User: How can a binder cover exposed hydrophobic side chains while accommodating the charges around them? That is the problem at this site on the multifunctional methyltransferase subunit TRM112-like protein from Neognathae.

Target: MKLLTHNLLCSNVRGLRPGGGFPLRIQASDVCVRPVPFNAAFVARLVPRLRWAALLEAAESLGHPSELPPEPAPDYEGDETFLRRVHHVLLEVEVLEGFLQCPDSGRQFPISRGIPNMLLSEEEA

Starting minibinder: DEEDEKIYEIIIKIMEKVFELVEGSIDDWKDAGSAILLFSGLILPFLEFSENFSEDFFERLRDVYDDQVKKLFEIAVEILDEDDDQ

Modelled complex:
Amino acid sequence: MKLLTHNLLCSNVRGLRPGGGFPLRIQASDVCVRPVPFNAAFVARLVPRLRWAALLEAAESLGHPSELPPEPAPDYEGDETFLRRVHHVLLEVEVLEGFLQCPDSGRQFPISRGIPNMLLSEEEA
Amino acid sequence: DEEDEKIYEIIIKIMEKVFELVEGSIDDWKDAGSAILLFSGLILPFLEFSENFSEDFFERLRDVYDDQVKKLFEIAVEILDEDDDQ
């Protein structure tokens, strides 16, 4: 699971408040880093759409503390070092094995071979 | 491993077809999130039978899954940028 994917995912357990079940807590048992071709334009357009605090927390929890600021600078688009760091954290760090946990219900969703399983039982759906 | 390759190609074609159906329905970030769960569901049955498939097979499936997710983000970003052009 890439952190770009994590930034989109929220818990699908019934009875949560609107906006609940986010961010999912990551409990990783296997993490890898794989190169991905850098695209500055894509990363620059993506930055304002990200849930930034959730990204920083997720990266820290994986033992990949980012050198990313608490918020993107106003001129971030011209800062290639910053864009490359965002690219690395979002797209090159992968959780292969572990769990995602709903912060509200405590429900765990396994990650296997980099794929999160967020299927619910009949009772949960 | 000729059989693994055939199964991989079938999964790719199904994922591409599902992507075509979903990309026309994306209006916001939640639609992209729902599509990600759908793509996960295509792969999950193969994880249940992991002894029958190589690690290379799963690595290739993960790569395609991640590519589809990235493409959904590209579409969602374009839709949100068009809304901001008002």

Reply: The binder sets its second and third helices against a target surface where Leu8, Phe42 and Ile115 lie among arginines and Glu94. All structures and binding effects here are computed predictions, not measurements.

User: Binder Ala32 only grazes target Leu8. What does Ala32 to Leu do?

Reply: Predicted affinity rises, and this becomes the working design. Leu32 rests against Leu8, so its longer side chain probably fills a hydrophobic gap.

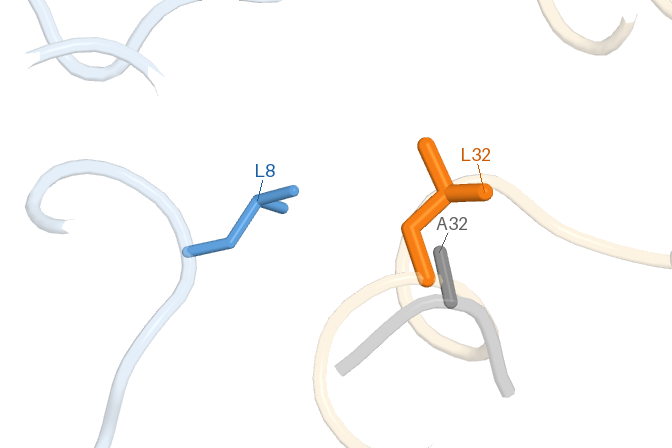
Ala32 to Leu beside target Leu8, with the old side chain gray, the new orange and target residues blue. In every panel, a dashed line is a polar contact in that particular model; a bond that most other predictions lack is treated as absent in the text.

User: What about Leu47 to Thr, Asp66 to Trp and Glu78 to Asp? On the target, the originals meet Arg113 and Ile115; Lys2, Arg34 and Glu94; and Arg45, respectively.

Reply: Predicted affinity falls. Thr47 scarcely reaches its partners, and Trp66 gains target Leu91 but loses the Arg34 salt bridge. Either loss could contribute, while Asp78 keeps its bridge.

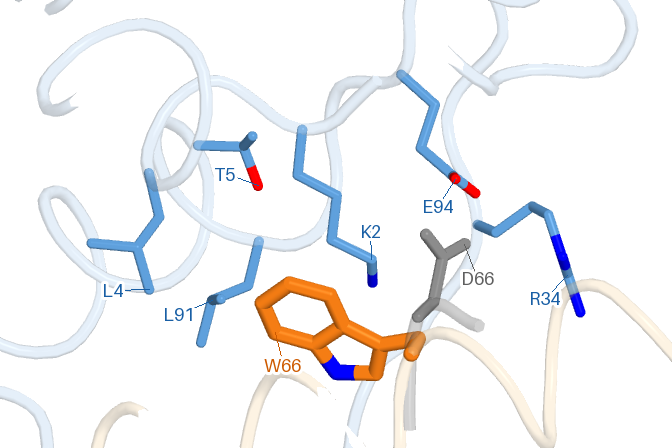
Asp66 to Trp near target Lys2, Arg34, Leu91 and Glu94.

User: And Leu47 to Ala, Glu55 to Tyr and Tyr65 to Trp, where the originals cover target Arg113 and Ile115?

Reply: This variant is predicted to destabilize the complex greatly. It has no reliable binding orientation, so contacts cannot explain why.

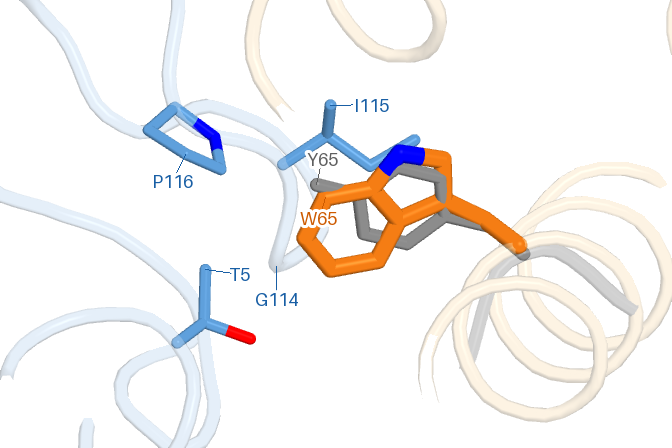
Tyr65 to Trp near target Ile115 and Pro116.

User: Consider Leu37 to Tyr, Arg62 to Lys and Asp66 to Glu. Leu37 touches target Met118, Arg62 meets target Glu94 and Leu96, and Asp66 bridges to target Arg34.

Reply: Together they are predicted to diminish binding. Tyr37 and Lys62 add hydrogen bonds to the target backbone, but lost contacts with target Leu96, Lys2 and Arg34 may outweigh them.

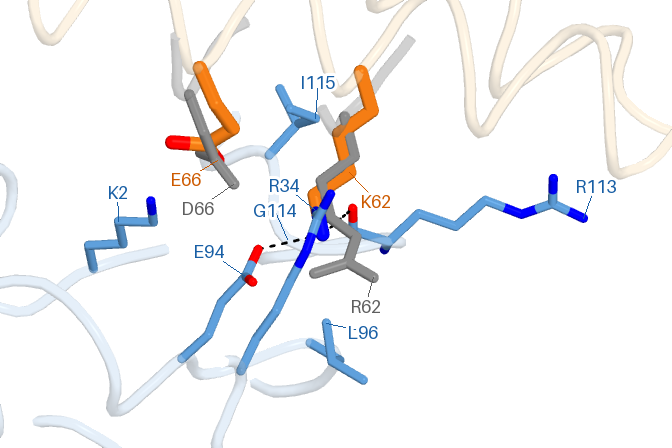
Arg62 to Lys and Asp66 to Glu near target Arg34, Glu94 and Leu96.

User: How about Leu32 to Ile, Leu44 to Phe and Arg62 to Asn? Their current target partners include Leu8; Asn117 and Leu119; and Glu94.

Reply: Predicted affinity falls. Ile32 keeps its contact and Phe44 spreads across a target loop, but Asn62 loses the Glu94 salt bridge, a plausible cost.

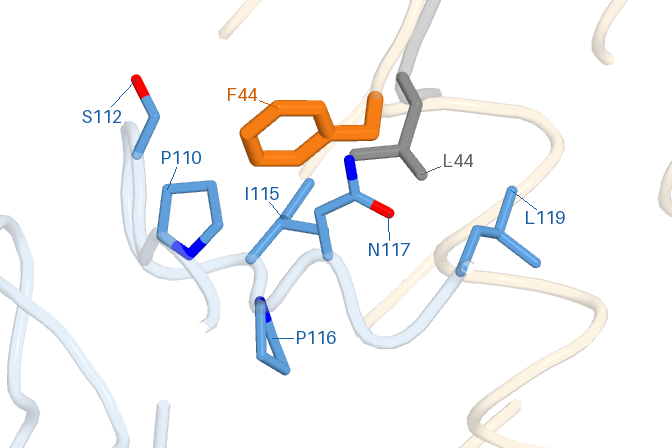
Leu44 to Phe near target Pro110, Ile115 and Asn117.

User: What of Leu32 to Glu, Tyr65 to Asp and Phe73 to Thr? The originals cover target Leu4, Leu8, Phe42 and Ile115.

Reply: Predicted affinity falls sharply, and no dependable bound structure emerges. Polar and charged replacements probably suit this hydrophobic surface poorly.

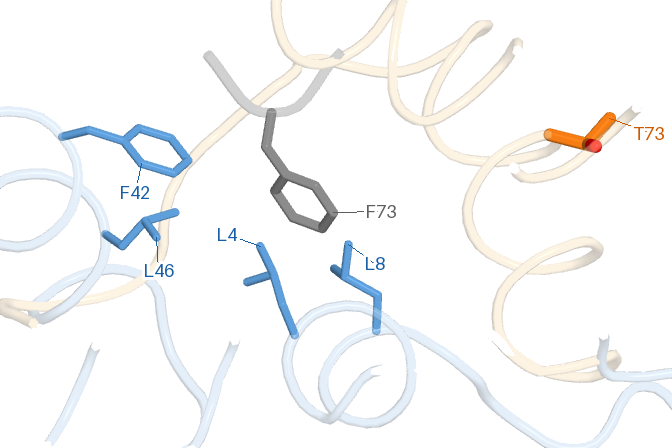
Phe73 to Thr, overlaid on the earlier pose, near target Leu4, Leu8 and Phe42.

User: Binder Gly33 just brushes target Leu8. Does Gly33 to Asn matter?

Reply: Predicted affinity holds about level, so the change is not kept. Asn33 hydrogen-bonds to the backbone of target Cys10, perhaps offset by contacts lost elsewhere.

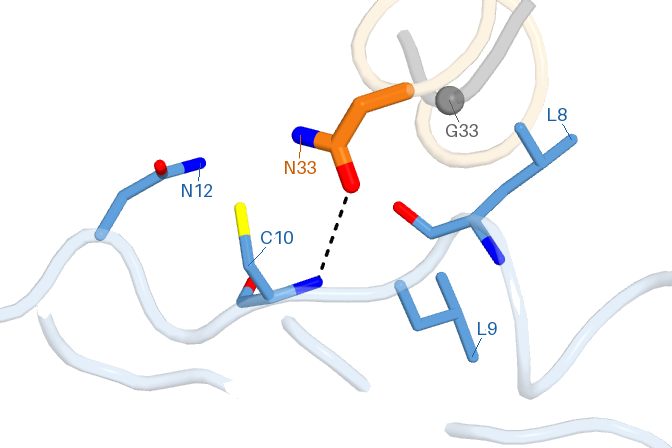
Gly33 to Asn near target Leu8 and Cys10.

User: And Phe58 to Lys, Glu78 to Asp and Asp81 to Glu? Phe58 lies against target Arg113; both acids pair with target Arg45, and Asp81 also with Arg49.

Reply: The combination is predicted to destabilize the complex. Lys58 puts a positive charge beside Arg113, and Glu81 loses Arg49. Repulsion is a likely contributor, though it is not isolated.

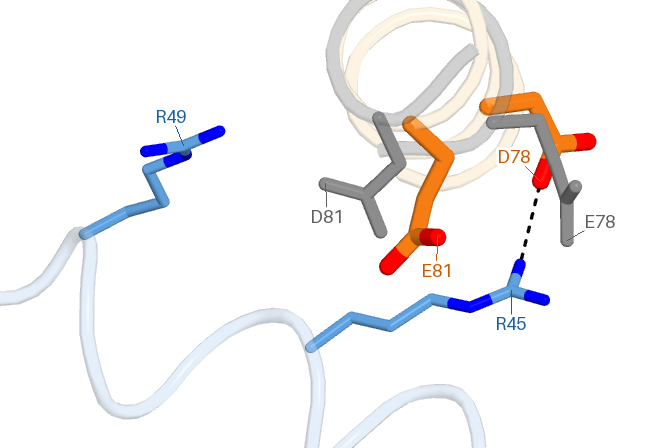
Asp81 to Glu and Glu78 to Asp near target Arg45 and Arg49.

User: What happens with Trp29 to Ile, Glu55 to Trp and Phe58 to Trp? Trp29 touches target Leu8, Leu46 and Arg49; the others engage target Arg113.

Reply: Predicted affinity falls steeply. Ile29 makes no lasting contact, and although both new tryptophans touch Arg113, the salt bridge there disappears. Lost reach and lost charge pairing may both matter.

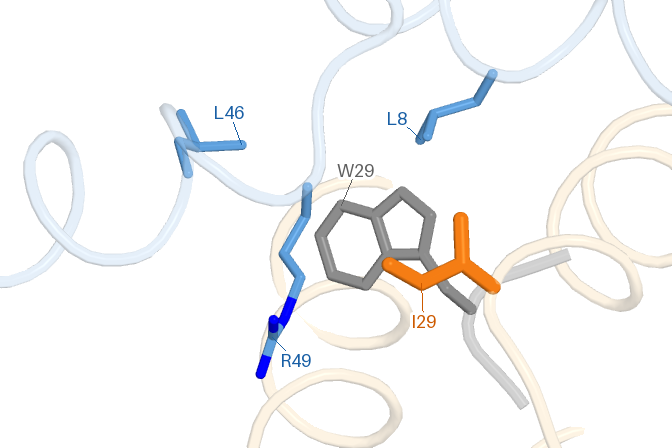
Trp29 to Ile near target Leu8, Leu46 and Arg49.

User: Binder Glu59 currently has no steady partner. What about Glu59 to Asn?

Reply: Predicted binding is essentially unchanged, presumably because Asn59 finds no partner either. The working design stays.

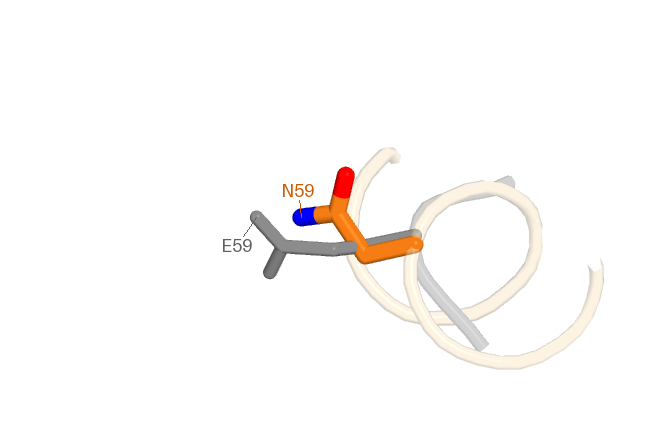
Glu59 to Asn, with no target residue close enough to draw.

User: How do Ser40 to Ile, Arg62 to Ser and Phe73 to Leu fare? On the target, the first skims Ile115 and Pro116, the second pairs with Glu94, and the third covers Leu4, Leu8 and Phe42.

Reply: They are predicted to diminish binding greatly. The binder cannot be placed reliably, so crowding at position 40 and lost packing or charge pairing remain guesses.

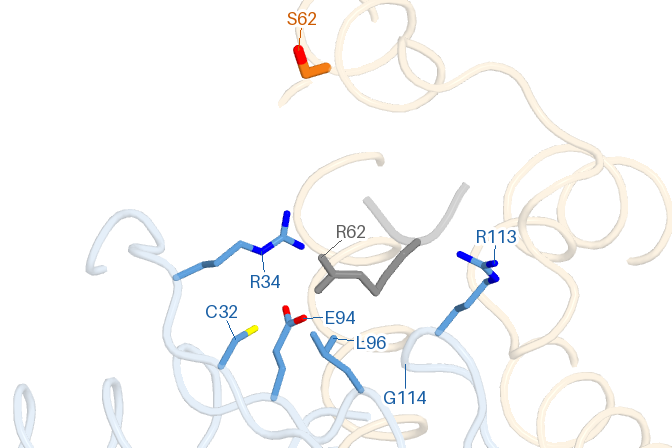
Arg62 to Ser, overlaid on the earlier pose, near target Glu94 and Leu96.

User: Consider Leu37 to Arg, Leu47 to Gln and Asp63 to Ile. Their current target partners are Met118; Arg113 and Ile115; and Arg34.

Reply: Predicted affinity hardly moves, and none is kept. Arg37 and Gln47 hydrogen-bond to the target backbone at Cys10 and Ser112, while Ile63 leans on Arg34. New interactions may balance those surrendered.

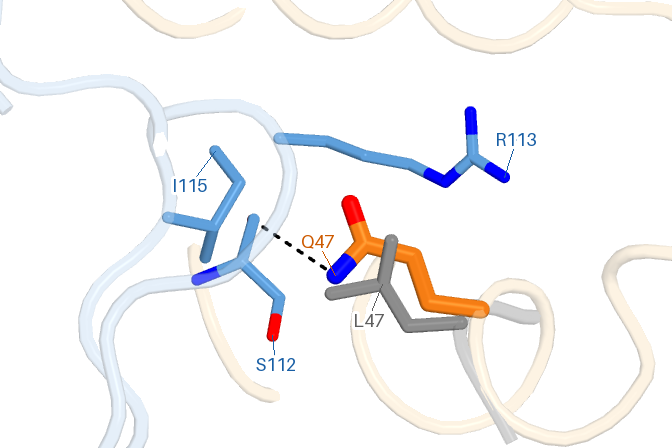
Leu47 to Gln near target Ser112, Arg113 and Ile115.

User: What about Gly33 to Asn, Asp66 to Asn and Leu80 to Ala? Gly33 grazes target Leu8, Asp66 sits among target Lys2, Arg34 and Glu94, and Leu80 touches target Arg49.

Reply: This variant is predicted to boost binding, and all three changes enter the working design. Asn33 packs against Leu8, Asn66 hydrogen-bonds to Glu94, and the Ala80 backbone bonds to Arg49. Asn33 alone is neutral, so relieved repulsion at Glu94 or the backbone bond may explain the gain.

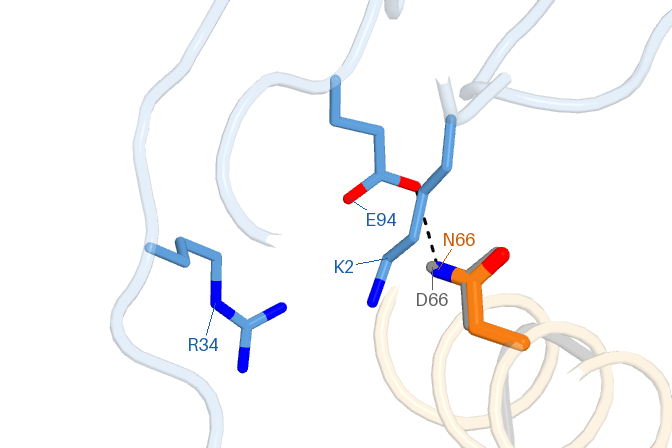
Asp66 to Asn near target Lys2, Arg34 and Glu94.

User: And Trp29 to Gln, Leu47 to Ile and Glu78 to Leu? The originals now meet target Arg49; Ser112, Arg113 and Ile115; and Arg45.

Reply: Predicted affinity falls. Ile47 keeps the same partners, but Gln29 hardly reaches the target and Leu78 loses the salt bridge, making those two likelier causes.

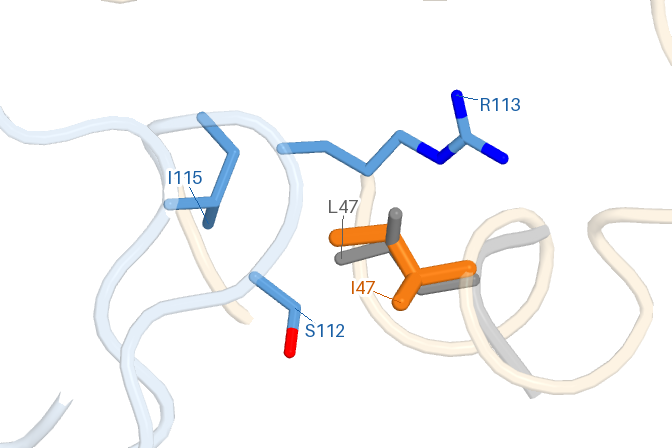
Leu47 to Ile near target Ser112, Arg113 and Ile115.

User: Binder Asp56 makes no lasting target contact. What does Asp56 to Lys do?

Reply: Predicted affinity stays about the same, and Asp56 remains. Lys56 also lacks a partner, which probably makes the charge reversal tolerable.

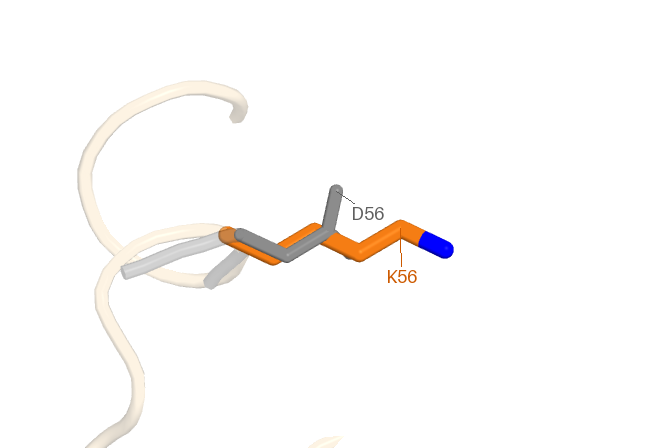
Asp56 to Lys, with no target residue near enough to show.

User: How about Ile12 to Ala, Val77 to Ile and Asp81 to Glu? Ile12 has no steady target partner, Val77 touches target Arg45 and Leu46, and Asp81 bridges to target Arg45 and Arg49.

Reply: These are predicted to stabilize the complex, and all carry forward. Ile77 additionally reaches target Phe42, Glu81 keeps only Arg45, and Ala12 stays out of contact. Fuller packing at position 77 is a plausible reason, but no variant isolates it.

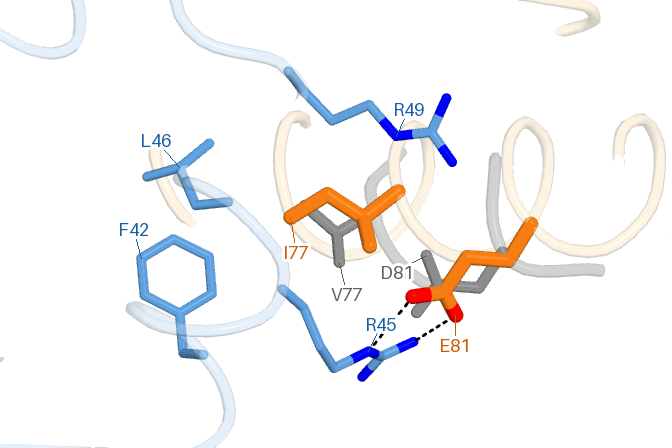
Val77 to Ile and Asp81 to Glu near target Phe42, Arg45, Leu46 and Arg49.

User: Binder Ile75 has no persistent target contact. What about Ile75 to Ala?

Reply: Predicted affinity falls. Ala75 has no partner either, so direct contacts do not explain this; isoleucine might support the binder's own fold.

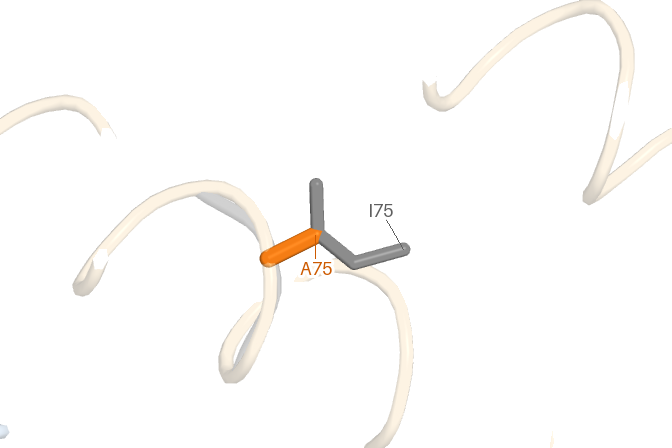
Ile75 to Ala, with no target residue within drawing range.

User: Which design is best overall?

Reply: The working design carrying Ala12, Leu32, Asn33, Asn66, Ile77, Ala80 and Glu81. Its predicted affinity is far above the start's, and its interface is modelled with confidence.

Its sequence: DEEDEKIYEIIAKIMEKVFELVEGSIDDWKDLNSAILLFSGLILPFLEFSENFSEDFFERLRDVYNDQVKKLFEIAIEIAEEDDDQ

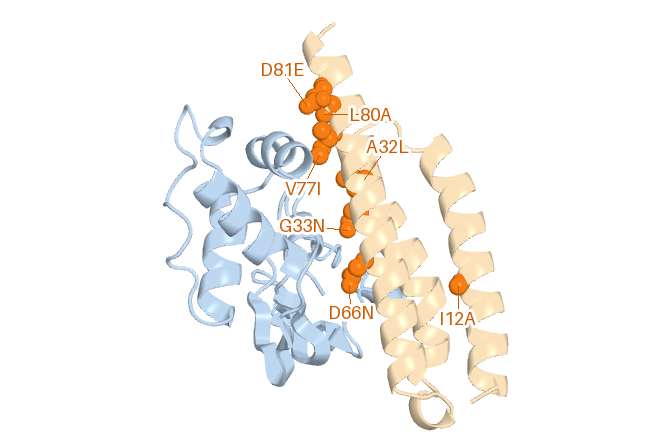
The whole complex, with the target pale blue, the binder pale orange and side chains that differ from the start as orange spheres.

User: What does this target want from a binder?

Reply: The predictions favor hydrophobic cover for target Leu8, Phe42 and Leu46, supplied by binder Trp29, Leu32, Phe73 and Ile77. Of these, only Leu32 is tested alone. Binder Leu47, Phe58 and Tyr65 cover the target loop around Arg113 and Ile115, though position 47 tolerates glutamine in one combination.

Around that core, they favor binder acids at 55, 78, 81 and 84 facing target arginines, with Arg62 and neutral Asn66 facing target Glu94. Binder positions 56 and 59 appear permissive. The predictions disfavor variants that shrink the aromatics at 29 or 73, put acids on the hydrophobic patch, place lysine beside target Arg113, or trim binder Ile75 to alanine.